Refining a nanobody against a bacterial acyl-CoA thioesterase

The starting design is a nanobody that sits against the N-terminus and neighbouring strands of a bacterial acyl-CoA thioesterase. All structures and binding effects described here are computed, and none is measured.

Target sequence: MQHLYPVTIRETHIDSLGHVNNAVYLTLFEEARWEWITAGGYGLEQIRQYKQSPVILDVTAKFLREVHLREEVVIESRLISYEGKIAKLEQDMLRTDADGGKTVCCAAVFTMGFFDLEARKLIAPTPRWKRALGLPE

Starting nanobody, numbered sequentially: QLQLVESGGGLVQAGGSMRLSCAASRNVGGLQIGWHRQAPGKQRELVAKILRSFAAYADSVKGRFTISRDNTKNTVYLQMNSLKVEDTAVYYCAARDFKTRETYWGQGTQVTVSS

Co-folded model of the target and the binder:
């Protein structure tokens, strides 16, 4: 089941031309990921405790439609796959159209690993990390 | 501060349909509303949720259940079609407030699917 995160576009998100900067989309996607993993029981507290952290390795983003000041959008996030040490995540920023339809404003695929901060290397997901992502242990 | 009251549960034959309602004591347009269920001896599970106009479903109910909302009535609905005996449970409405990080729960409504 996708994670849903509400976003209202504010003045701090737009540039002097009234447009959301491309980097701001990535920041908002990151906020959504933090809420997701924290709600799943693997937030900042667990990262500090266990010294093991998710890390983003790359991203491909498509900027498809502009979003505007005061617009209320939703970020959908989901795990696509977890193969060995590598996960793929999909995050979409969505608007509800006036007719009730949905428009994808920005779409991104992230490649994620799980990093052991003490050994300083990628590791396979632990049972606790799998549980936070809704995977079978 | 927020009260949720479920209704519409009862007894239904397998293959039948039923609509649950969740009436909120105030406007919930900015909140995530979810339907959870708990079968006897099982853990409570989220089966459907809606945030604004965006819905998500558990795999076990996709294509059979539809969540919707009517903000003019402060009410969220769960339409359950093609019901199975394994859908028998107490169904709870929940509201998540992302600003306060609080979750509000209703009292539950029993759904019983007979063969």
């Amino acid at each position: 089941m996708q994670h849903l995160y509400p976003v209202t576009i504010r003045e701090t998100h737009i540039d002097s031309l009234g447009h959301v900067n491309n980097a701001v989309y990535l920041t908002l996607f990151e906020e959504a990921r933090w809420e997701w993993i924290t709600a799943g029981g693997y937030g900042l507290e667990q990262i500090r405790q266990y010294k093991q952290s998710p890390v983003i390795l790359d991203v491909t983003a498509k900027f498809l439609r502009e979003v505007h000041l005061r617009e209320e959008v939703v970020i959908e996030s989901r795990l696509i796959s977890y193969e060995g040490k590598i996960a793929k995540l999909e995050q979409d920023m969505l608007r509800t159209d006036a007719d009730g339809g949905k428009t994808v404003c920005c779409a991104a695929v992230f490649t994620m690993g799980f990093f052991d901060l003490e050994a300083r290397k990628l590791i396979a997901p632990t049972p606790r990390w799998k549980r936070a992502l809704g995977l079978p242990e | 501060q927020l009260q949720l009251v479920e209704s519409g549960g009862g007894l239904v034959q397998a293959g039948g349909s039923m609509r649950l309602s969740c009436a909120a004591s105030r406007n919930v347009g900015g909140l995530q509303i979810g339907w959870h269920r708990q079968a006897p001896g099982k853990q409570r599970e989220l089966v459907a949720k809606i945030l604004r106009s965006f819905a998500a479903y558990a795999d076990s109910v996709k294509g059979r259940f539809t969540i919707s909302r009517d903000n003019t009535k402060n009410t969220v609905y769960l339409q359950m079609n093609s019901l199975k005996v394994e859908d028998t449970a107490v169904y709870y409405c929940a509201a998540r407030d992302f600003k306060t990080r609080e979750t509000y729960w209703g009292q539950g409504t029993q759904v019983t699917v007979s063969s």

CDR2 supplies most of the interface. Its Lys49 and Ala56, with framework Leu46, meet the target's first few residues, while Leu51 and Phe54 lie on a largely hydrophobic patch around target Val74. Binder Arg52 forms a salt bridge with target Glu72, and Ser53 hydrogen-bonds to target Thr96. From CDR3, Phe98 rests on target Pro6 and Glu35, a helix residue that also pairs with binder Arg96. Each round mutates the best nanobody so far, called the template.

Problem 1. What do Phe54Ile in CDR2 and Arg101Tyr in CDR3 do together?

Solution. They are predicted to improve binding, and both enter the template. Ile54 keeps the contacts with target Val74, Leu94 and Lys102, trading Arg95 for Leu4 and Thr96. Tyr101 leans on target Glu35, whereas the arginine has no stable partner. A branched side chain may fit the strand patch better, but either mutation could account for the gain.

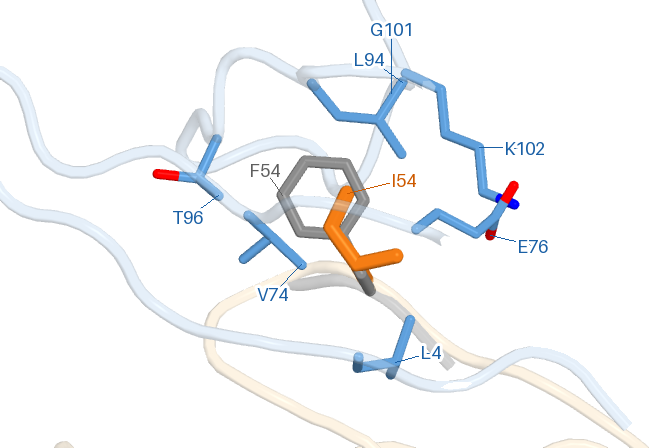
Phe54Ile near target Leu4, Val74, Leu94 and Thr96, with the old side chain gray, the new one orange and target residues blue. Dashes in these pictures mark polar contacts in a single prediction; the text goes by what most predictions agree on, which may be fewer bonds.

Problem 2. How does the template respond to Tyr57Ile in CDR2 with Phe98Met in CDR3?

Solution. The modelled interaction gets weaker. Phe98 covers target Tyr5, Pro6 and Glu35, but methionine reaches only Pro6, and binder Ile54 and Tyr101 also lose contacts. Position 57 only grazes the target either way, so the missing ring at 98 is the likelier cause.

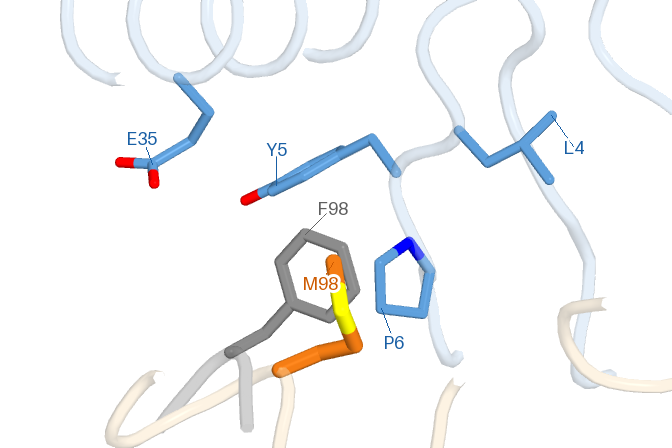
Phe98Met beside target Tyr5, Pro6 and Glu35.

Problem 3. What about Gln32Tyr in CDR1 with Phe98Leu?

Solution. This variant scores far below the template and cannot be placed reliably on the target. Leucine may cover target Tyr5 and Pro6 less well than a ring, or tyrosine may crowd target Leu4, which Gln32 only brushes.

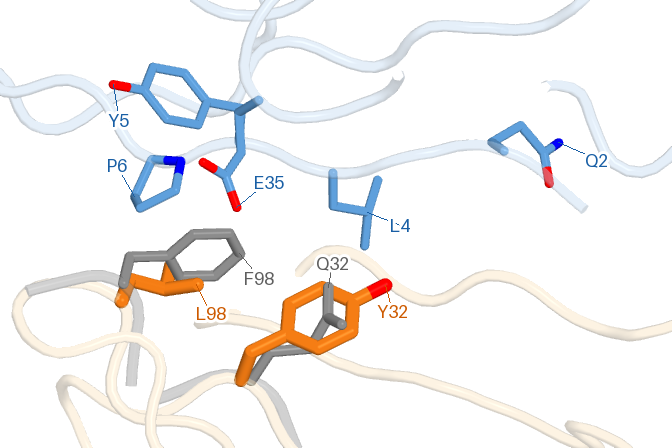
Phe98Leu and Gln32Tyr overlaid on the template's pose, near target Leu4, Tyr5, Pro6 and Glu35.

Problem 4. What follows from Lys49Tyr and Tyr57Trp, both in CDR2?

Solution. The pair is predicted to impair binding severely, and no dependable pose emerges. In the template, Lys49 lies along target Met1 and Leu4 and hydrogen-bonds to the Gln2 backbone. A rigid ring probably cannot copy that arrangement, though the tryptophan may contribute too.

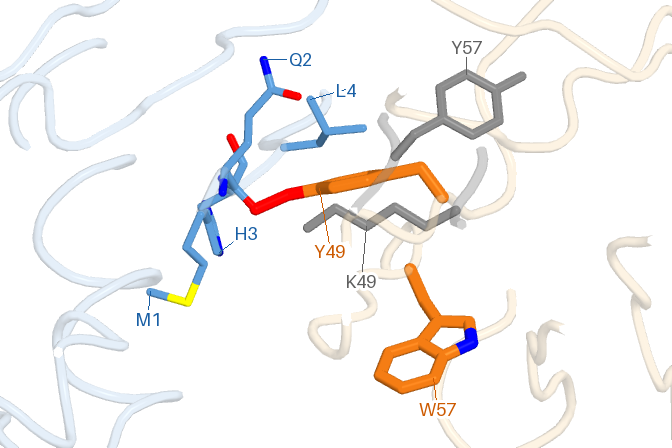
Lys49Tyr and Tyr57Trp beside target Met1 through Leu4.

Problem 5. How does the reversion Ile54Phe fare alongside Ala56Glu?

Solution. The nanobody is predicted to bind much more weakly, and its placement is uncertain. Phe54 fits the strand patch in the starting design, so suspicion falls more on Glu56, which brings bulk and charge where alanine tucks against target Met1 and Gln2.

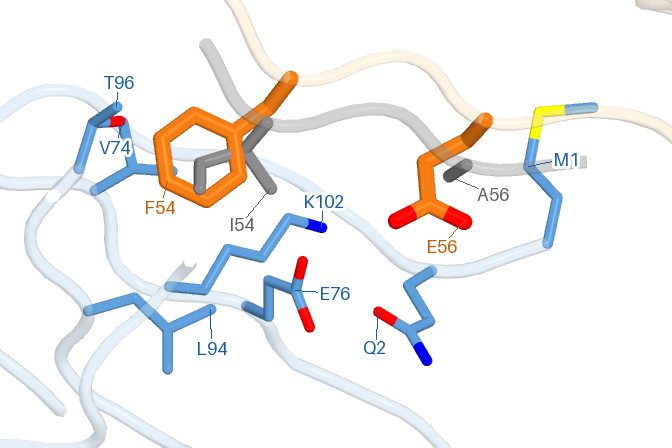
Ile54Phe and Ala56Glu with target Met1, Gln2, Val74, Glu76 and Leu94.

Problem 6. What happens with Ile54Tyr and Ala58Arg in CDR2?

Solution. The modelled interaction gets much weaker. Tyr54 retains most of isoleucine's packing and hydrogen-bonds to target Thr96, while position 58 still only skims target Met1. Binder Arg52, however, loses its hydrogen bond to the target Val7 backbone. That suggests a shifted loop, although the contacts do not fully explain so large a drop.

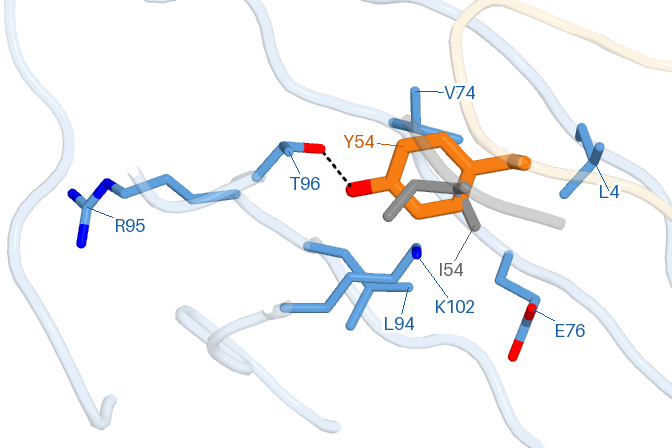
Ile54Tyr among target Leu4, Val74, Leu94, Thr96 and Lys102.

Problem 7. What does Ser53Ile in CDR2 do alone?

Solution. It is predicted to diminish binding. Isoleucine presses against target Thr96, Gly100 and Gly101, which the template's serine touches only lightly. Next door, binder Arg52 loses its contact with target Pro6 and its bond to the Val7 backbone. The added packing seems to come at the expense of a more valuable neighbour.

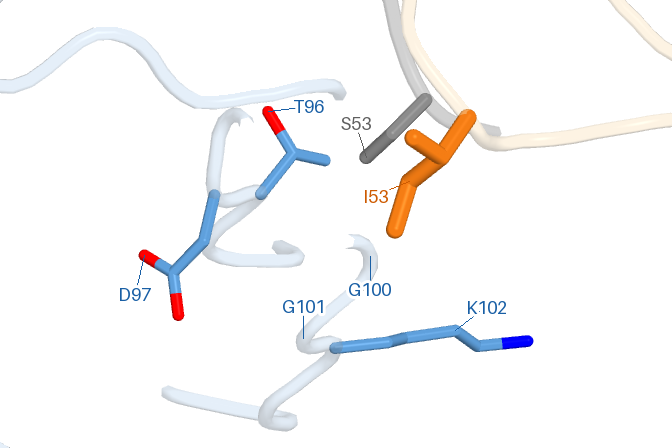
Ser53Ile near target Thr96, Asp97, Gly100 and Gly101.

Problem 8. And Tyr57Leu on its own?

Solution. It scores about level with the template, which keeps its tyrosine. Tyr57 makes glancing contact with target Met1 and Gln2, and leucine with Met1 alone. The ring apparently adds little at this edge of the interface.

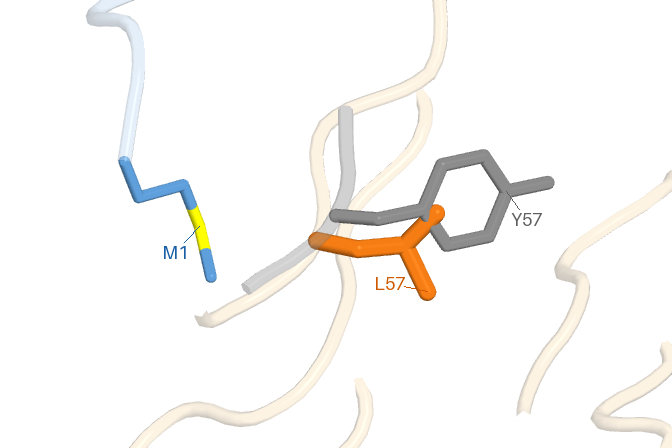
Tyr57Leu beside target Met1.

Problem 9. What is the effect of Lys49Val?

Solution. The variant is predicted to bind far more weakly. Valine still touches target Leu4 but loses Met1, and its side chain cannot hydrogen-bond to the Gln2 backbone. Binder Ala56 swaps target Met1 for Leu4, while Arg52 and Ile54 shed some packing. Lysine's long stem and amino tip appear to hold the target's N-terminus in place.

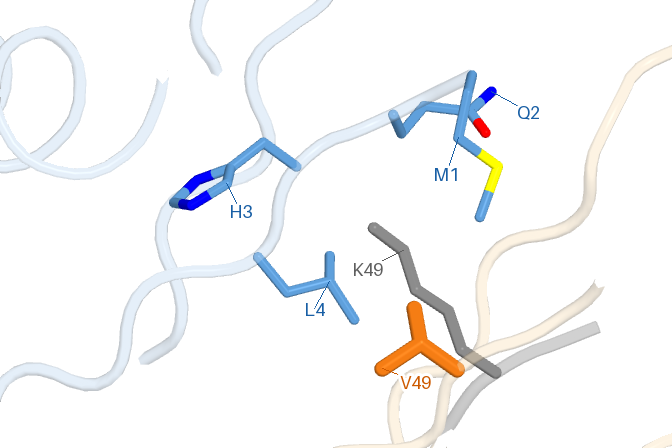
Lys49Val with target Met1, Gln2, His3 and Leu4.

Problem 10. How do Arg52Ile and Ala58Ile fare together?

Solution. They score far below the template, with no trustworthy pose. Arg52 lies against target Pro6 and Val74, pairs with Glu72 and hydrogen-bonds to the backbones of Val7 and Val73. Isoleucine's side chain offers none of that polar chemistry, which probably matters more than the change at peripheral position 58.

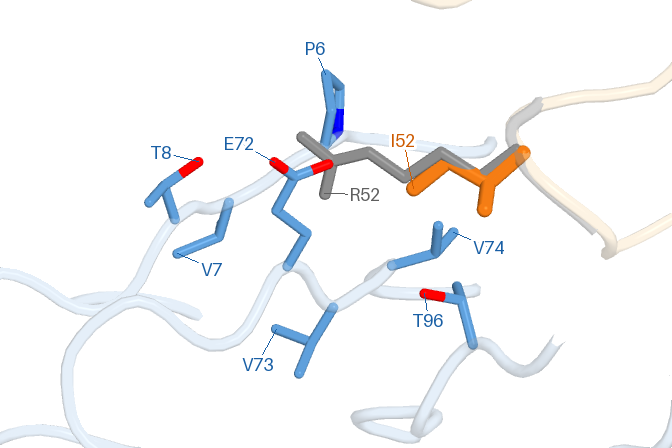
Arg52Ile overlaid on the template's pose, near target Pro6, Val7, Glu72 and Val73.

Problem 11. What comes of Ala56Asn with Phe98Asp?

Solution. These mutations are predicted to diminish binding sharply, leaving no clear bound arrangement. Aspartate would remove the ring from target Tyr5 and Pro6 and put a negative charge near Glu35. Asparagine may also crowd target Met1 and Gln2, and the effects cannot be separated.

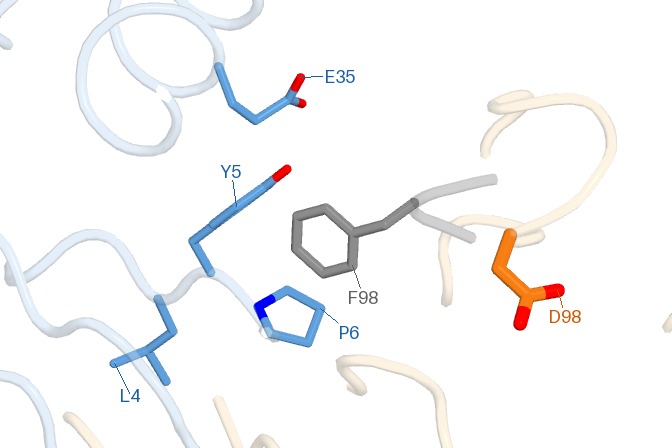
Phe98Asp overlaid on the template's pose, near target Tyr5, Pro6 and Glu35.

Problem 12. What if Ala56Trp accompanies Tyr57Leu?

Solution. The modelled interaction gets far weaker, and the nanobody finds no convincing position. Since Tyr57Leu alone changes little, tryptophan is the likely cause. Its large indole ring probably cannot fit where alanine meets target Met1 and Gln2.

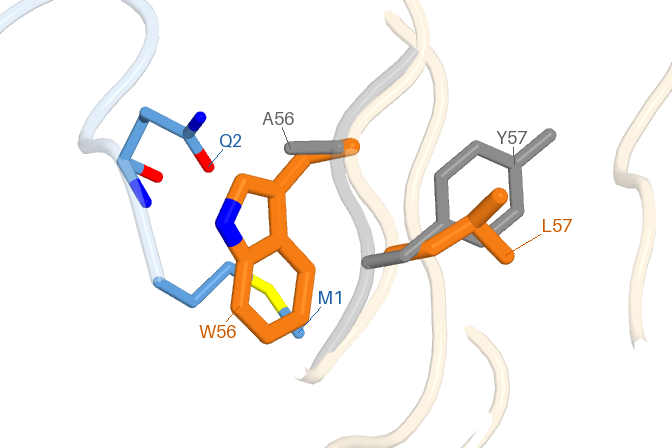
Ala56Trp and Tyr57Leu overlaid on the template's pose, beside target Met1 and Gln2.

Problem 13. How does the template take Ser53Lys with Ala56Glu?

Solution. The combination is predicted to impair binding greatly. Lys53 rests on target Thr96, which binder Ile54 no longer engages. Glu56 keeps alanine's contacts and adds target Leu4 and a bond to the Gln2 backbone, but it sits close to target Glu76. Repulsion between the acids may outweigh those additions, though the lysine could also be costly.

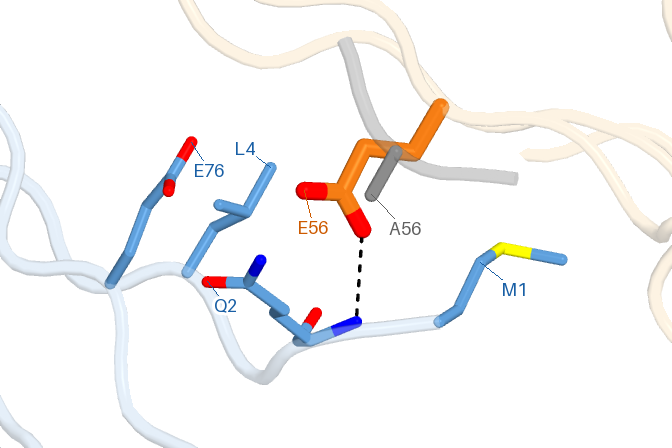
Ala56Glu with target Met1, Gln2, Leu4 and Glu76.

Problem 14. What about Ala56Leu with Ala58Arg?

Solution. This design scores far below the template. Leu56 keeps target Gln2 and reaches Leu4 and Glu76 but loses Met1. Arg58 gives up alanine's faint contact with that methionine, and Ile54 loses target Thr96. Leucine is uncharged, so size may be the shared difficulty at 56, although Arg58 also appears in the losing sixth round.

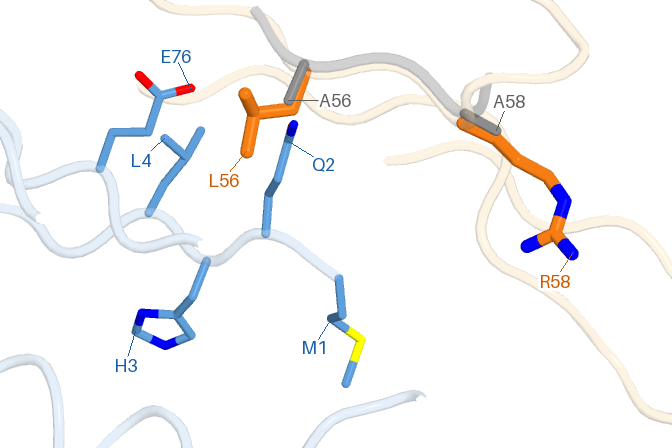
Ala56Leu and Ala58Arg near target Met1, Gln2, Leu4 and Glu76.

Problem 15. What does Arg96Tyr in CDR3 do?

Solution. It is predicted to boost binding and joins the template. The salt bridge to target Glu35 disappears, and Tyr96 makes no lasting target contact. Binder Tyr101 also leaves Glu35, and Ile54 leaves target Thr96. The contacts do not explain the gain, though tyrosine might favor a more suitable CDR3 shape.

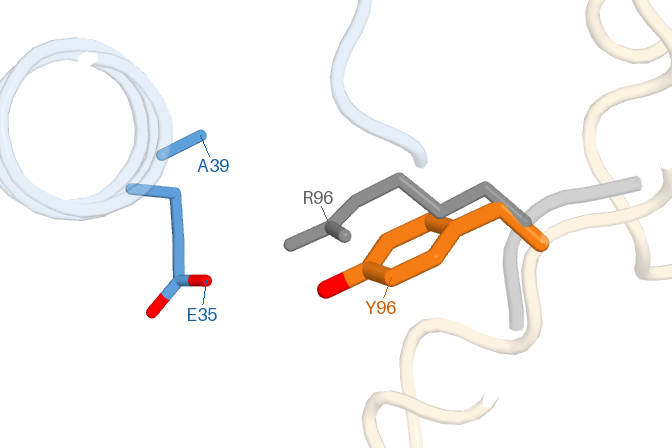
Arg96Tyr near target Glu35 and Ala39.

The best design carries Phe54Ile, Arg96Tyr and Arg101Tyr. It is predicted to bind far more tightly than the starting nanobody, and its interface is modelled with confidence.

Final nanobody: QLQLVESGGGLVQAGGSMRLSCAASRNVGGLQIGWHRQAPGKQRELVAKILRSIAAYADSVKGRFTISRDNTKNTVYLQMNSLKVEDTAVYYCAAYDFKTYETYWGQGTQVTVSS

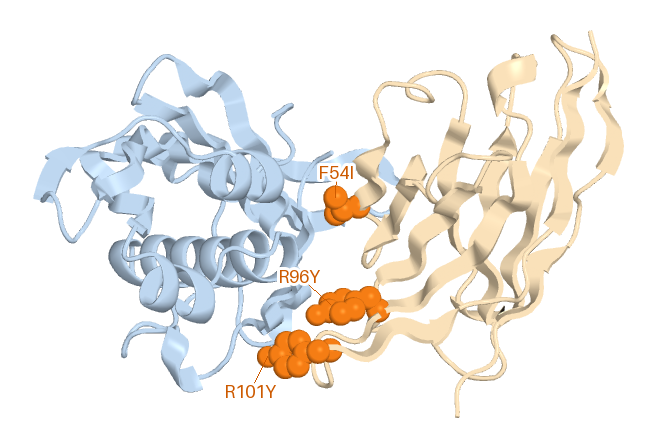
The final complex, with the target pale blue, the binder pale orange and the side chains that differ from the start as orange spheres.

For this target, the predictions favor a binder whose CDR2 combines backbone hydrogen bonds with hydrophobic packing. Long, positively charged side chains supply those bonds: Lys49 at the target's N-terminus, and Arg52 at target Val7 and Val73, with a salt bridge to Glu72. Aliphatic Leu51 and Ile54 cover the patch around target Leu4 and Val74, and Leu46 meets target Met1. Small residues appear best at 53 and 56, as does an aromatic ring at 98 over target Tyr5 and Pro6, though the evidence for 56 and 98 comes only from paired mutations. Position 57 tolerates leucine, and tyrosine is preferred to arginine at 96, so the salt bridge to target Glu35 looks dispensable.

The predictions argue against replacing binder Lys49 or Arg52 with hydrophobic residues, enlarging Ser53 or Ala56, removing the Phe98 ring, or placing acids near target Glu35 and Glu76. Extra contacts seem to offer little when they disturb the hydrogen bonds that anchor CDR2.